The target is a lipocalin-like domain-containing protein from the fungal family Herpotrichiellaceae. Its binding site is formed largely by strands, with loops and helical residues also contributing.

Target sequence, possibly a single domain of the protein: MAAGAPGSIRSQLIGAWELIEYCAYLPNDESNKIYPMGPDATGIIMYTPDGYMSAQLQTPGQKAFGERSGSKVGHDADWATVGRNYTAYTGAFYLDERGDDKGRPVLMHNMRFSNLPYLRGDHQRRIMKFVDESDGRYLVLSLDDPLKFDGEERLIRVRWRRLPLNQASTPP

Starting design, a minibinder of 79 residues: MSRYERRMEELYDLMDRMAERAARRRGKITAEEFFDDLLDEFDELFGNGDDDPDDAADYKEELIRFAGFMAEFGVNFAR

In silico complex, binder last:
């Protein structure tokens, strides 16, 4: 029995969420953003009652194999493009609802499987919170510390919007 | 293959080496050390002014996006 107590943070996490935003922004000018996977990255992250998660993120706009090279099975450059524009990881998740030293819930993803070899077997640590907006509920994931790079300090934010319950017996 | 494409592949090779270094040094390299090393390696290969200015801007933008990616997905940096 892996489901959390009703109404708990864990129980609210269970389900599917769609990627709305993955960015690094300046704390004093939030409109100044960089997008590690581009401003229109798409994806889904899912959490099961059994304690497992899966995430897939994609930068859209890759051309079909054959448009660049004429090959339907792809050359090395075609596969490199596909690989560079896709991130996937799956494994157990762990949620510390009591939180860190500031009381913020901590979510860990065990990236047991990933298309990126350097991620496999590692754990992804996230600060999490839920945010209700006029268009739905969001799962907002962030890091403990800012990114400090090239003389700038930025905060990482990944916003996931709750997907509606899907009980349709046929696609639309 | 164009010069731009060859240089972008050099950048991706750099990124691959740095990602593997972070994975091998899991828990032993700080984020500051990693990102300082990343920038130093980039400047050594791309900081000499030989690239077309528009291409150089593209390389730098891609580097910065990679840095954001590694900050989020980077293996456990030392504290």
């Amino acid at each position: 029995m892996a489901a959390g107590a009703p109404g708990s943070i864990r129980s609210q996490l269970i389900g599917a969420w769609e990627l709305i935003e993955y960015c690094a922004y300046l704390p004093n000018d939030e409109s100044n953003k960089i997008y590690p996977m581009g401003p229109d990255a798409t994806g889904i992250i899912m959490y099961t009652p059994d304690g497992y998660m899966s995430a897939q993120l994609q930068t859209p706009g890759q051309k079909a194999f054959g448009e660049r090279s004429g090959s339907k099975v792809g050359h090395d450059a075609d596969w490199a493009t596909v690989g560079r524009n896709y991130t996937a990881y799956t494994g157990a998740f762990y949620l510390d609802e009591r939180g860190d030293d500031k009381g913020r819930p901590v979510l860990m993803h065990n990236m047991r499987f990933s298309n990126l070899p350097y991620l496999r077997g590692d754990h992804q640590r996230r600060i999490m919170k839920f945010v209700d907006e006029s268009d739905g509920r969001y799962l907002v994931l962030s890091l403990d510390d800012p990114l400090k790079f090239d003389g700038e300090e930025r905060l990482i934010r990944v916003r996931w919007r709750r997907l509606p319950l899907n009980q349709a017996s046929t696609p639309p | 293959m164009s010069r731009y494409e060859r240089r972008m592949e050099e950048l991706y090779d750099l990124m691959d080496r740095m990602a593997e270094r972070a994975a091998r040094r899991r828990g032993k390299i700080t984020a500051e050390e990693f990102f300082d090393d990343l920038l130093d390696e980039f400047d050594e290969l791309f900081g000499n002014g030989d690239d077309d200015p528009d291409d150089a801007a593209d390389y730098k933008e891609e580097l910065i996006r990679f840095a954001g990616f590694m900050a989020e997905f980077g293996v456990n940096f030392a504290r």

Binder helices 2 and 3 gather nonpolar side chains around target Phe149. Helix 3 also reaches target Tyr22 and Arg126, the tail after it meets target Asp122, and helix 1 lies against target Arg84 and Tyr118. All structures and binding outcomes here are computed, not measured.

## Step 1: F35G/R65H/E72H/F73R

In the starting design, binder Phe35 rests against target Leu147 and Phe149, and Arg65 hydrogen-bonds to the backbone of target Tyr35. Binder Glu72 forms a salt bridge with target Arg126, while Phe73 sits among target Tyr22, Tyr89, Leu119 and Gln124.

The combination ranks lower than the start. Gly35 only grazes Phe149, His65 touches Tyr35 without the hydrogen bond, and His72 hydrogen-bonds to Tyr22 and Arg126. Arg73 lies against target Tyr22 and Leu57. A charge in that largely nonpolar spot may be costly, but the four effects cannot be separated.

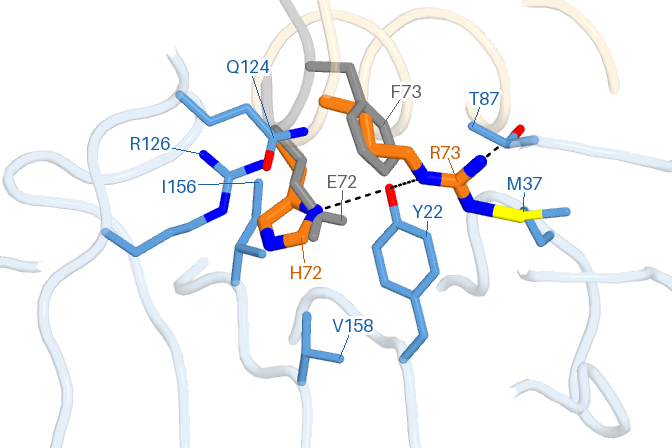
E72H and F73R near target Tyr22, Gln124 and Arg126, with old side chains in gray, new ones in orange and target residues in blue. Dashes in these pictures mark polar contacts in a single prediction; the description keeps to bonds found in a majority of the models.

## Step 2: A31Y

Binder Ala31, in helix 2, has no consistent contact with the target. Tyrosine here is predicted to weaken binding.

The new ring reaches target Leu147 and Phe149, but binder Phe35 loses Leu147, and binder Leu38 and Leu39 lose Phe149. The added bulk probably displaces neighbors that already cover this patch.

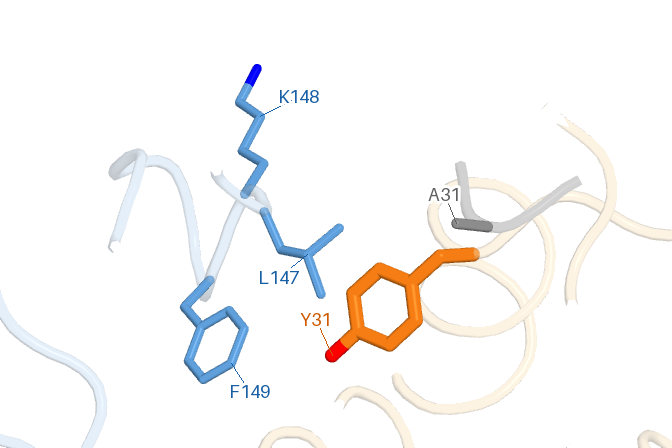
A31Y beside target Leu147, Lys148 and Phe149.

## Step 3: Y12D

Binder Tyr12, in helix 1, leans on target Arg84. With aspartate the ranking is essentially unchanged, and the start remains the running best.

Asp12 forms a salt bridge with Arg84, apparently an even trade for the ring contact.

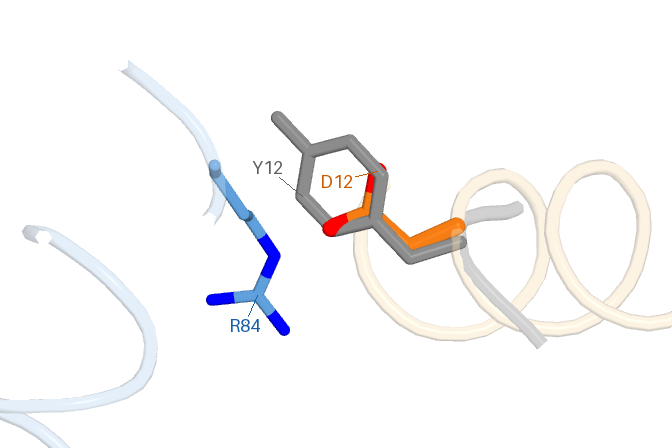
Y12D next to target Arg84.

## Step 4: A67N

The methyl group of binder Ala67, in helix 3, touches target Phe149. The predicted effect of asparagine is strongly negative.

The binder can no longer be placed on the target with confidence, so new contacts cannot be described. A larger, polar side chain plausibly fits poorly so close to the aromatic ring.

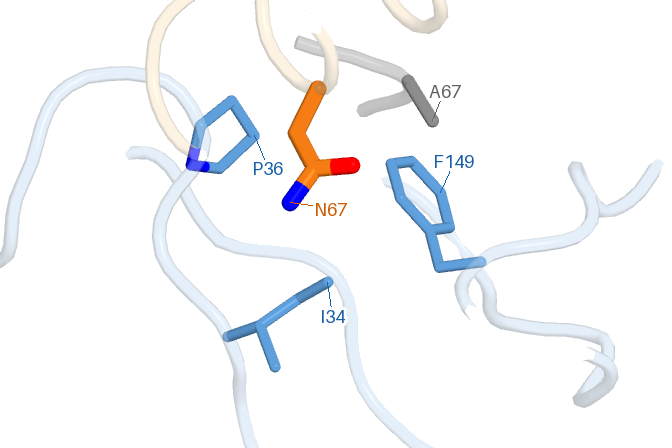
A67N with target Ile34, Pro36 and Phe149.

## Step 5: Y12E/L39V/M70K/E72N

Binder Tyr12 contacts target Arg84, Leu39 meets target Phe149 and Asp150, and Met70 brushes target Tyr118. Binder Glu72 pairs with target Arg126 and lies against target Tyr22, Ile156 and Val158.

This variant ranks lower than the running best. Glu12 makes a salt bridge with Arg84, while Val39 and Lys70 keep their predecessors' contacts. Asn72 hydrogen-bonds to Arg126 but gives up the salt bridge and Val158, and binder Asn76 loses its backbone hydrogen bond to target Asp122. These losses may contribute, though no mutation is isolated.

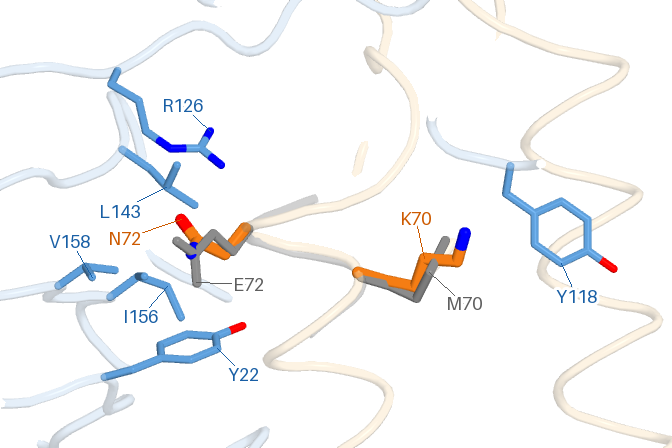
E72N and M70K with target Tyr22, Tyr118, Arg126 and Ile156.

## Step 6: L38K

Binder Leu38, in helix 2, belongs to the cluster around target Phe149. Replacing it with lysine is predicted to weaken binding.

Lys38 makes no lasting contact with the target. The likely cost is lost nonpolar cover for Phe149, which a firmer contact between binder Met70 and target Tyr118 does not offset.

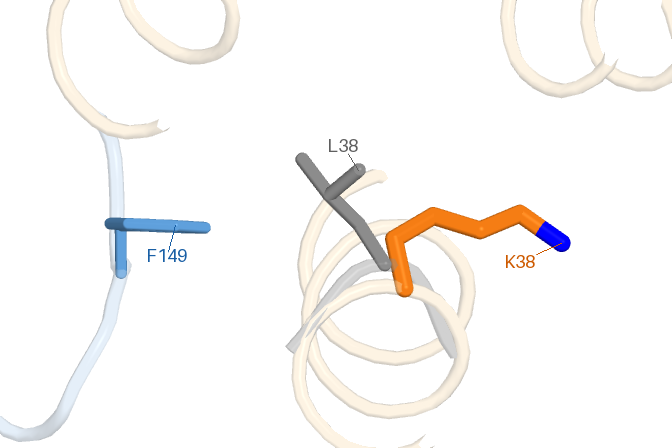
L38K and target Phe149.

## Step 7: L63F

Binder Leu63 meets target Phe149 from helix 3. With phenylalanine, the design ranks lower.

Phe63 hardly reaches Phe149, and binder Phe35 loses that ring. Distant contacts shift too: binder Asp36 gains a salt bridge with target Lys148, while binder Tyr12 leaves target Arg84. This suggests that the cluster depends on shape as well as hydrophobicity.

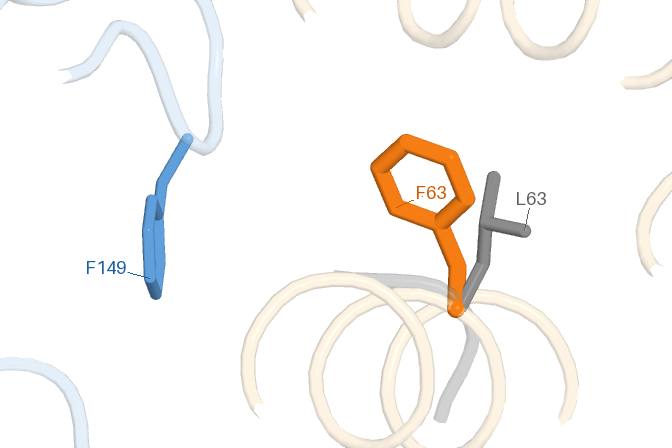
L63F and target Phe149.

## Step 8: N76S

Binder Asn76, in the tail, hydrogen-bonds to target Asp122 through both backbone and side chain. The predicted effect of serine is positive, and N76S is carried into the running best.

Ser76 keeps both kinds of bond. Elsewhere, binder Arg26 bonds to the backbone of target Arg120, the backbone of binder Gly68 bonds to target Tyr22, and binder Val75 moves from Asp122 to target Tyr118. The shorter side chain may let this region settle more favorably.

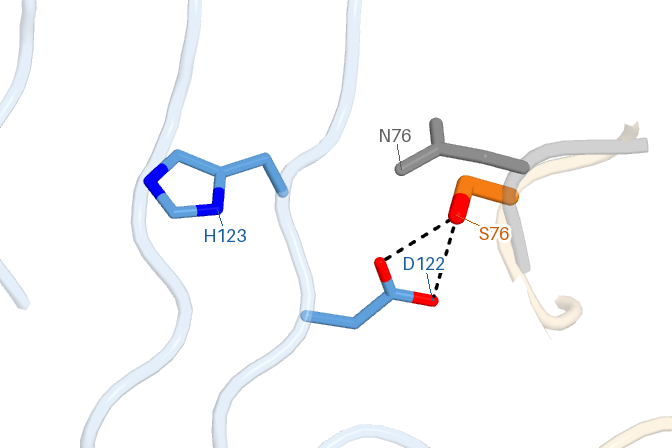
N76S beside target Asp122 and His123.

## Step 9: A67S

Binder Ala67 still sits against target Phe149, and serine adds a hydroxyl group there. The design ranks far lower than the running best.

Ser67 retains the contact, but binder Leu38 and Leu39 come away from Phe149, and binder Phe35 from target Leu147. Together with A67N, this suggests that the position tolerates little extra polarity or size. Both mutations add both, so the two causes remain entangled.

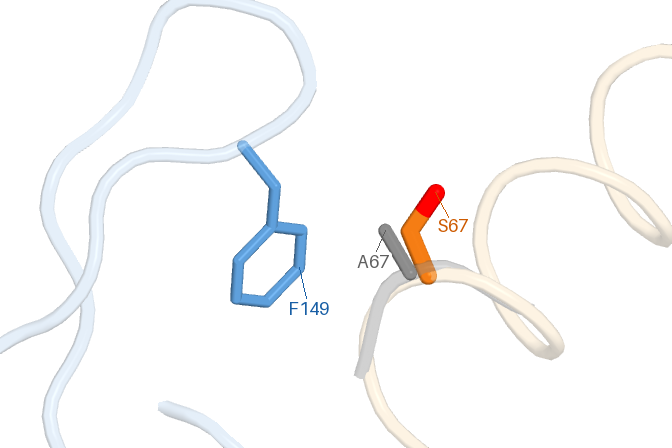
A67S and target Phe149.

## Step 10: V75P

Binder Val75, just past helix 3, now touches target Tyr118. Proline is predicted to strengthen binding and joins N76S in the running best.

Pro75 stays against Tyr118. The backbone of binder Gly74 gains a hydrogen bond to target Gln124, and binder Ser76 bonds to the backbone of target His123, although binder Arg26 loses a salt bridge with target Asp122. Proline restricts backbone rotation and may hold the tail in a shape suited to this target strand.

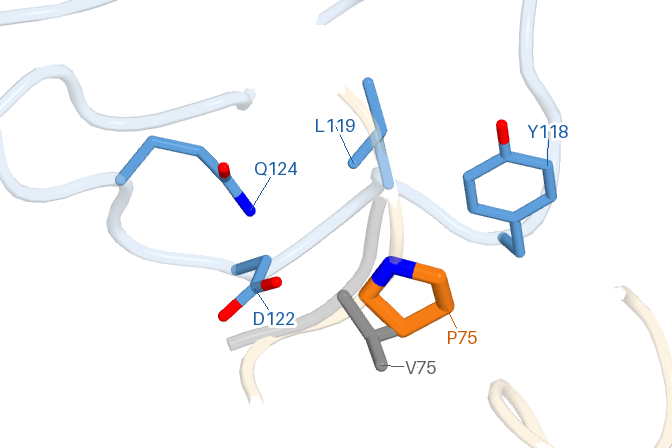
V75P with target Tyr118, Leu119, Asp122 and Gln124.

## Step 11: Y4L/Y12R/G68I/E72T

Binder Tyr4 has no persistent target contact, and Tyr12 rests on target Arg84. In helix 3, Gly68 offers only a backbone hydrogen bond to target Tyr22, while Glu72 pairs with target Arg126 and touches target Tyr22 and Ile156.

The combination ranks higher, and all four mutations enter the running best. Ile68 keeps the backbone bond and nestles among target Tyr22, Ala24, Ile34, Pro36, Leu147 and Ile156. Thr72 loses the salt bridge but retains a backbone bond to Arg126 and hydrogen-bonds to Tyr22. Leu4 stays off the interface, and Arg12 brings a positive charge near that of Arg84. Filling a nonpolar hollow with isoleucine is a plausible source of the gain, but none of these mutations is tested alone.

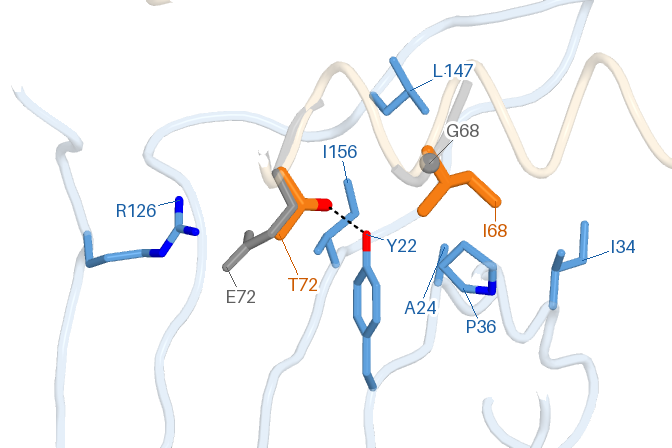
E72T and G68I among target Tyr22, Ala24, Ile34, Pro36, Arg126, Leu147 and Ile156.

## Step 12: F35Y

Binder Phe35 contacts target Leu147 and Phe149. The predicted effect of tyrosine is neutral, and the mutation is not kept.

Tyr35 still meets Phe149 and hydrogen-bonds to target Asp150, but leaves Leu147. Binder Leu38 and Leu39 also lose Phe149, so polar gains may balance nonpolar losses.

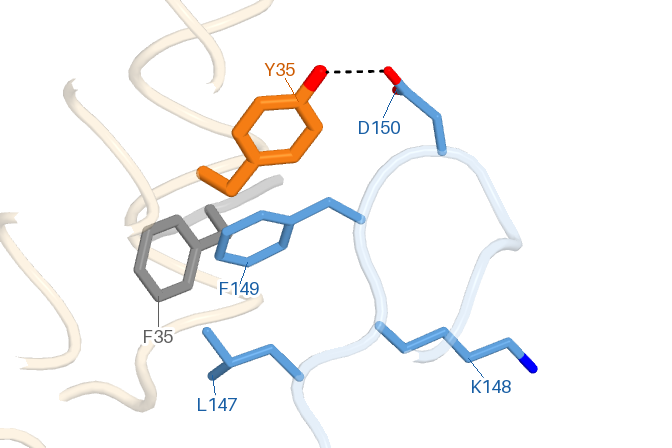
F35Y with target Leu147, Lys148, Phe149 and Asp150.

## Step 13: R12L

Binder Arg12 lies close to the similarly charged target Arg84. Leucine ranks about level with it, so the running best keeps arginine.

Leu12 makes only glancing contact with Arg84. Removing the charge brings no clear benefit, which suggests that any repulsion is small.

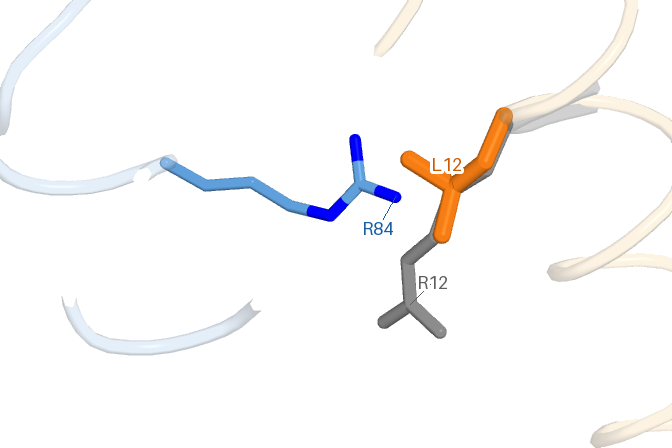
R12L next to target Arg84.

## Step 14: R79Y

Arg79, the binder's C-terminal residue, forms a salt bridge with target Asp144 while lying against the positively charged target Arg125. Tyrosine leaves predicted binding much the same and is not carried forward.

Tyr79 finds no regular partner on the target. An attraction and a repulsion disappear together and may roughly cancel.

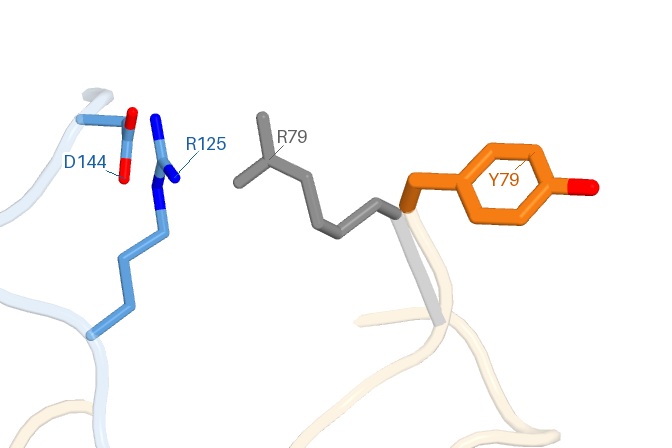
R79Y with target Arg125 and Asp144.

## Step 15: F35A

This mutation removes the ring of binder Phe35, which spans target Leu147 and Phe149. The ranking hardly moves, and Phe35 stays.

Ala35 still touches Phe149, and binder Ile64 regains contact with target Ile34. The ring seems dispensable in this design, perhaps because binder Ile68 and Ala71 also cover Leu147.

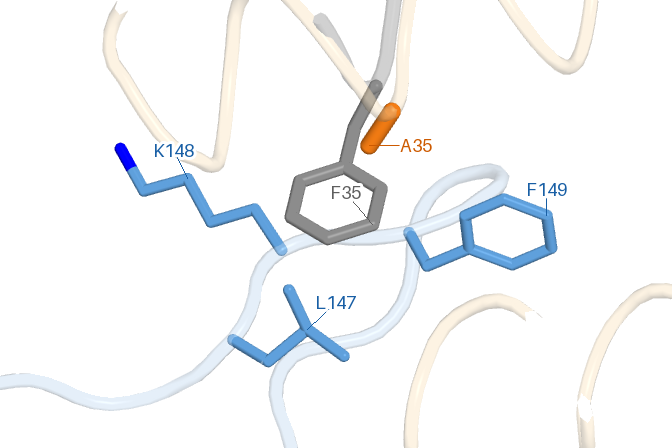
F35A beside target Leu147, Lys148 and Phe149.

## Step 16: R65M

Binder Arg65, in helix 3, lies along target Tyr35 and Pro36. Methionine has no clear predicted effect, leaving the running best unchanged.

Met65 keeps only Pro36, and the backbone of binder Gly74 bonds to target Gln124. The arginine's charge appears to contribute little here.

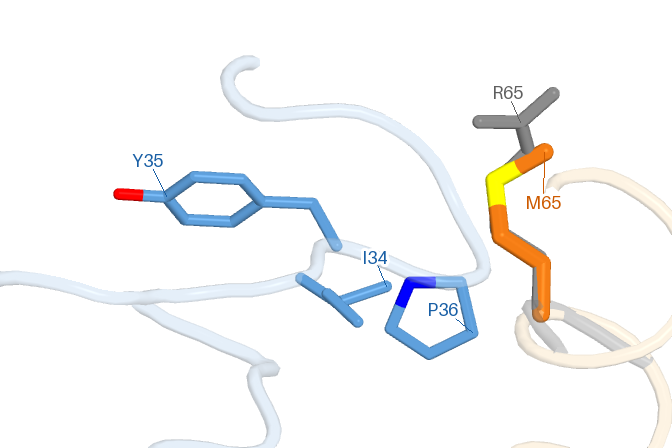
R65M with target Ile34, Tyr35 and Pro36.

## The resulting design

The overall best is the design from step 11, carrying Y4L/Y12R/G68I/E72T/V75P/N76S. It ranks far higher than the start, and its interface is predicted with confidence.

Final sequence: MSRLERRMEELRDLMDRMAERAARRRGKITAEEFFDDLLDEFDELFGNGDDDPDDAADYKEELIRFAIFMATFGPSFAR

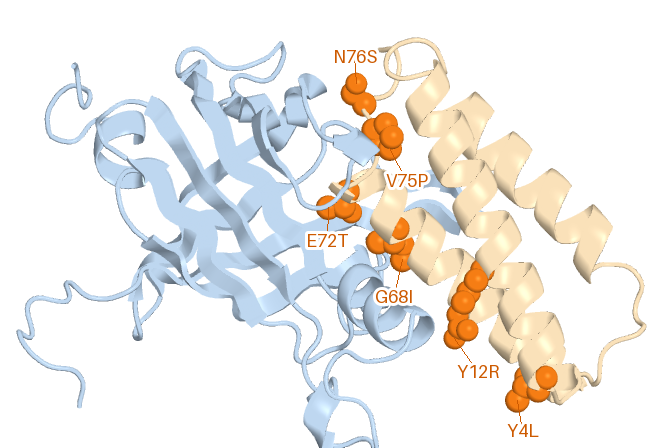
The whole final complex, with the target in pale blue, the binder in pale orange and side chains that differ from the start as orange spheres.

## What this target wants from a binder

The predictions favor a closely fitted nonpolar cluster around target Phe149, with leucines at binder positions 38 and 63 and alanine at 67, supported by Leu39 and Ile64. Further along helix 3, the favored design places Ile68 in the hollow lined by target Ala24, Ile34 and Ile156, Thr72 within hydrogen-bonding reach of target Tyr22, and aromatic Phe73 against target Tyr22, Leu57, Thr87 and Tyr89. The evidence for these three positions comes only from combined mutations.

In the binder's tail, single mutations support proline at 75, against target Tyr118, and a small hydrogen-bonding serine at 76, facing target Asp122. Binder positions 12, 35, 65 and 79 tolerate the single substitutions tried, and a new salt bridge or hydrogen bond does not by itself ensure a higher rank.

What the predictions disfavor centers on target Phe149: bulky aromatic rings at binder positions 31 or 63, a charged lysine at 38 and, above all, a larger, polar side chain in place of Ala67.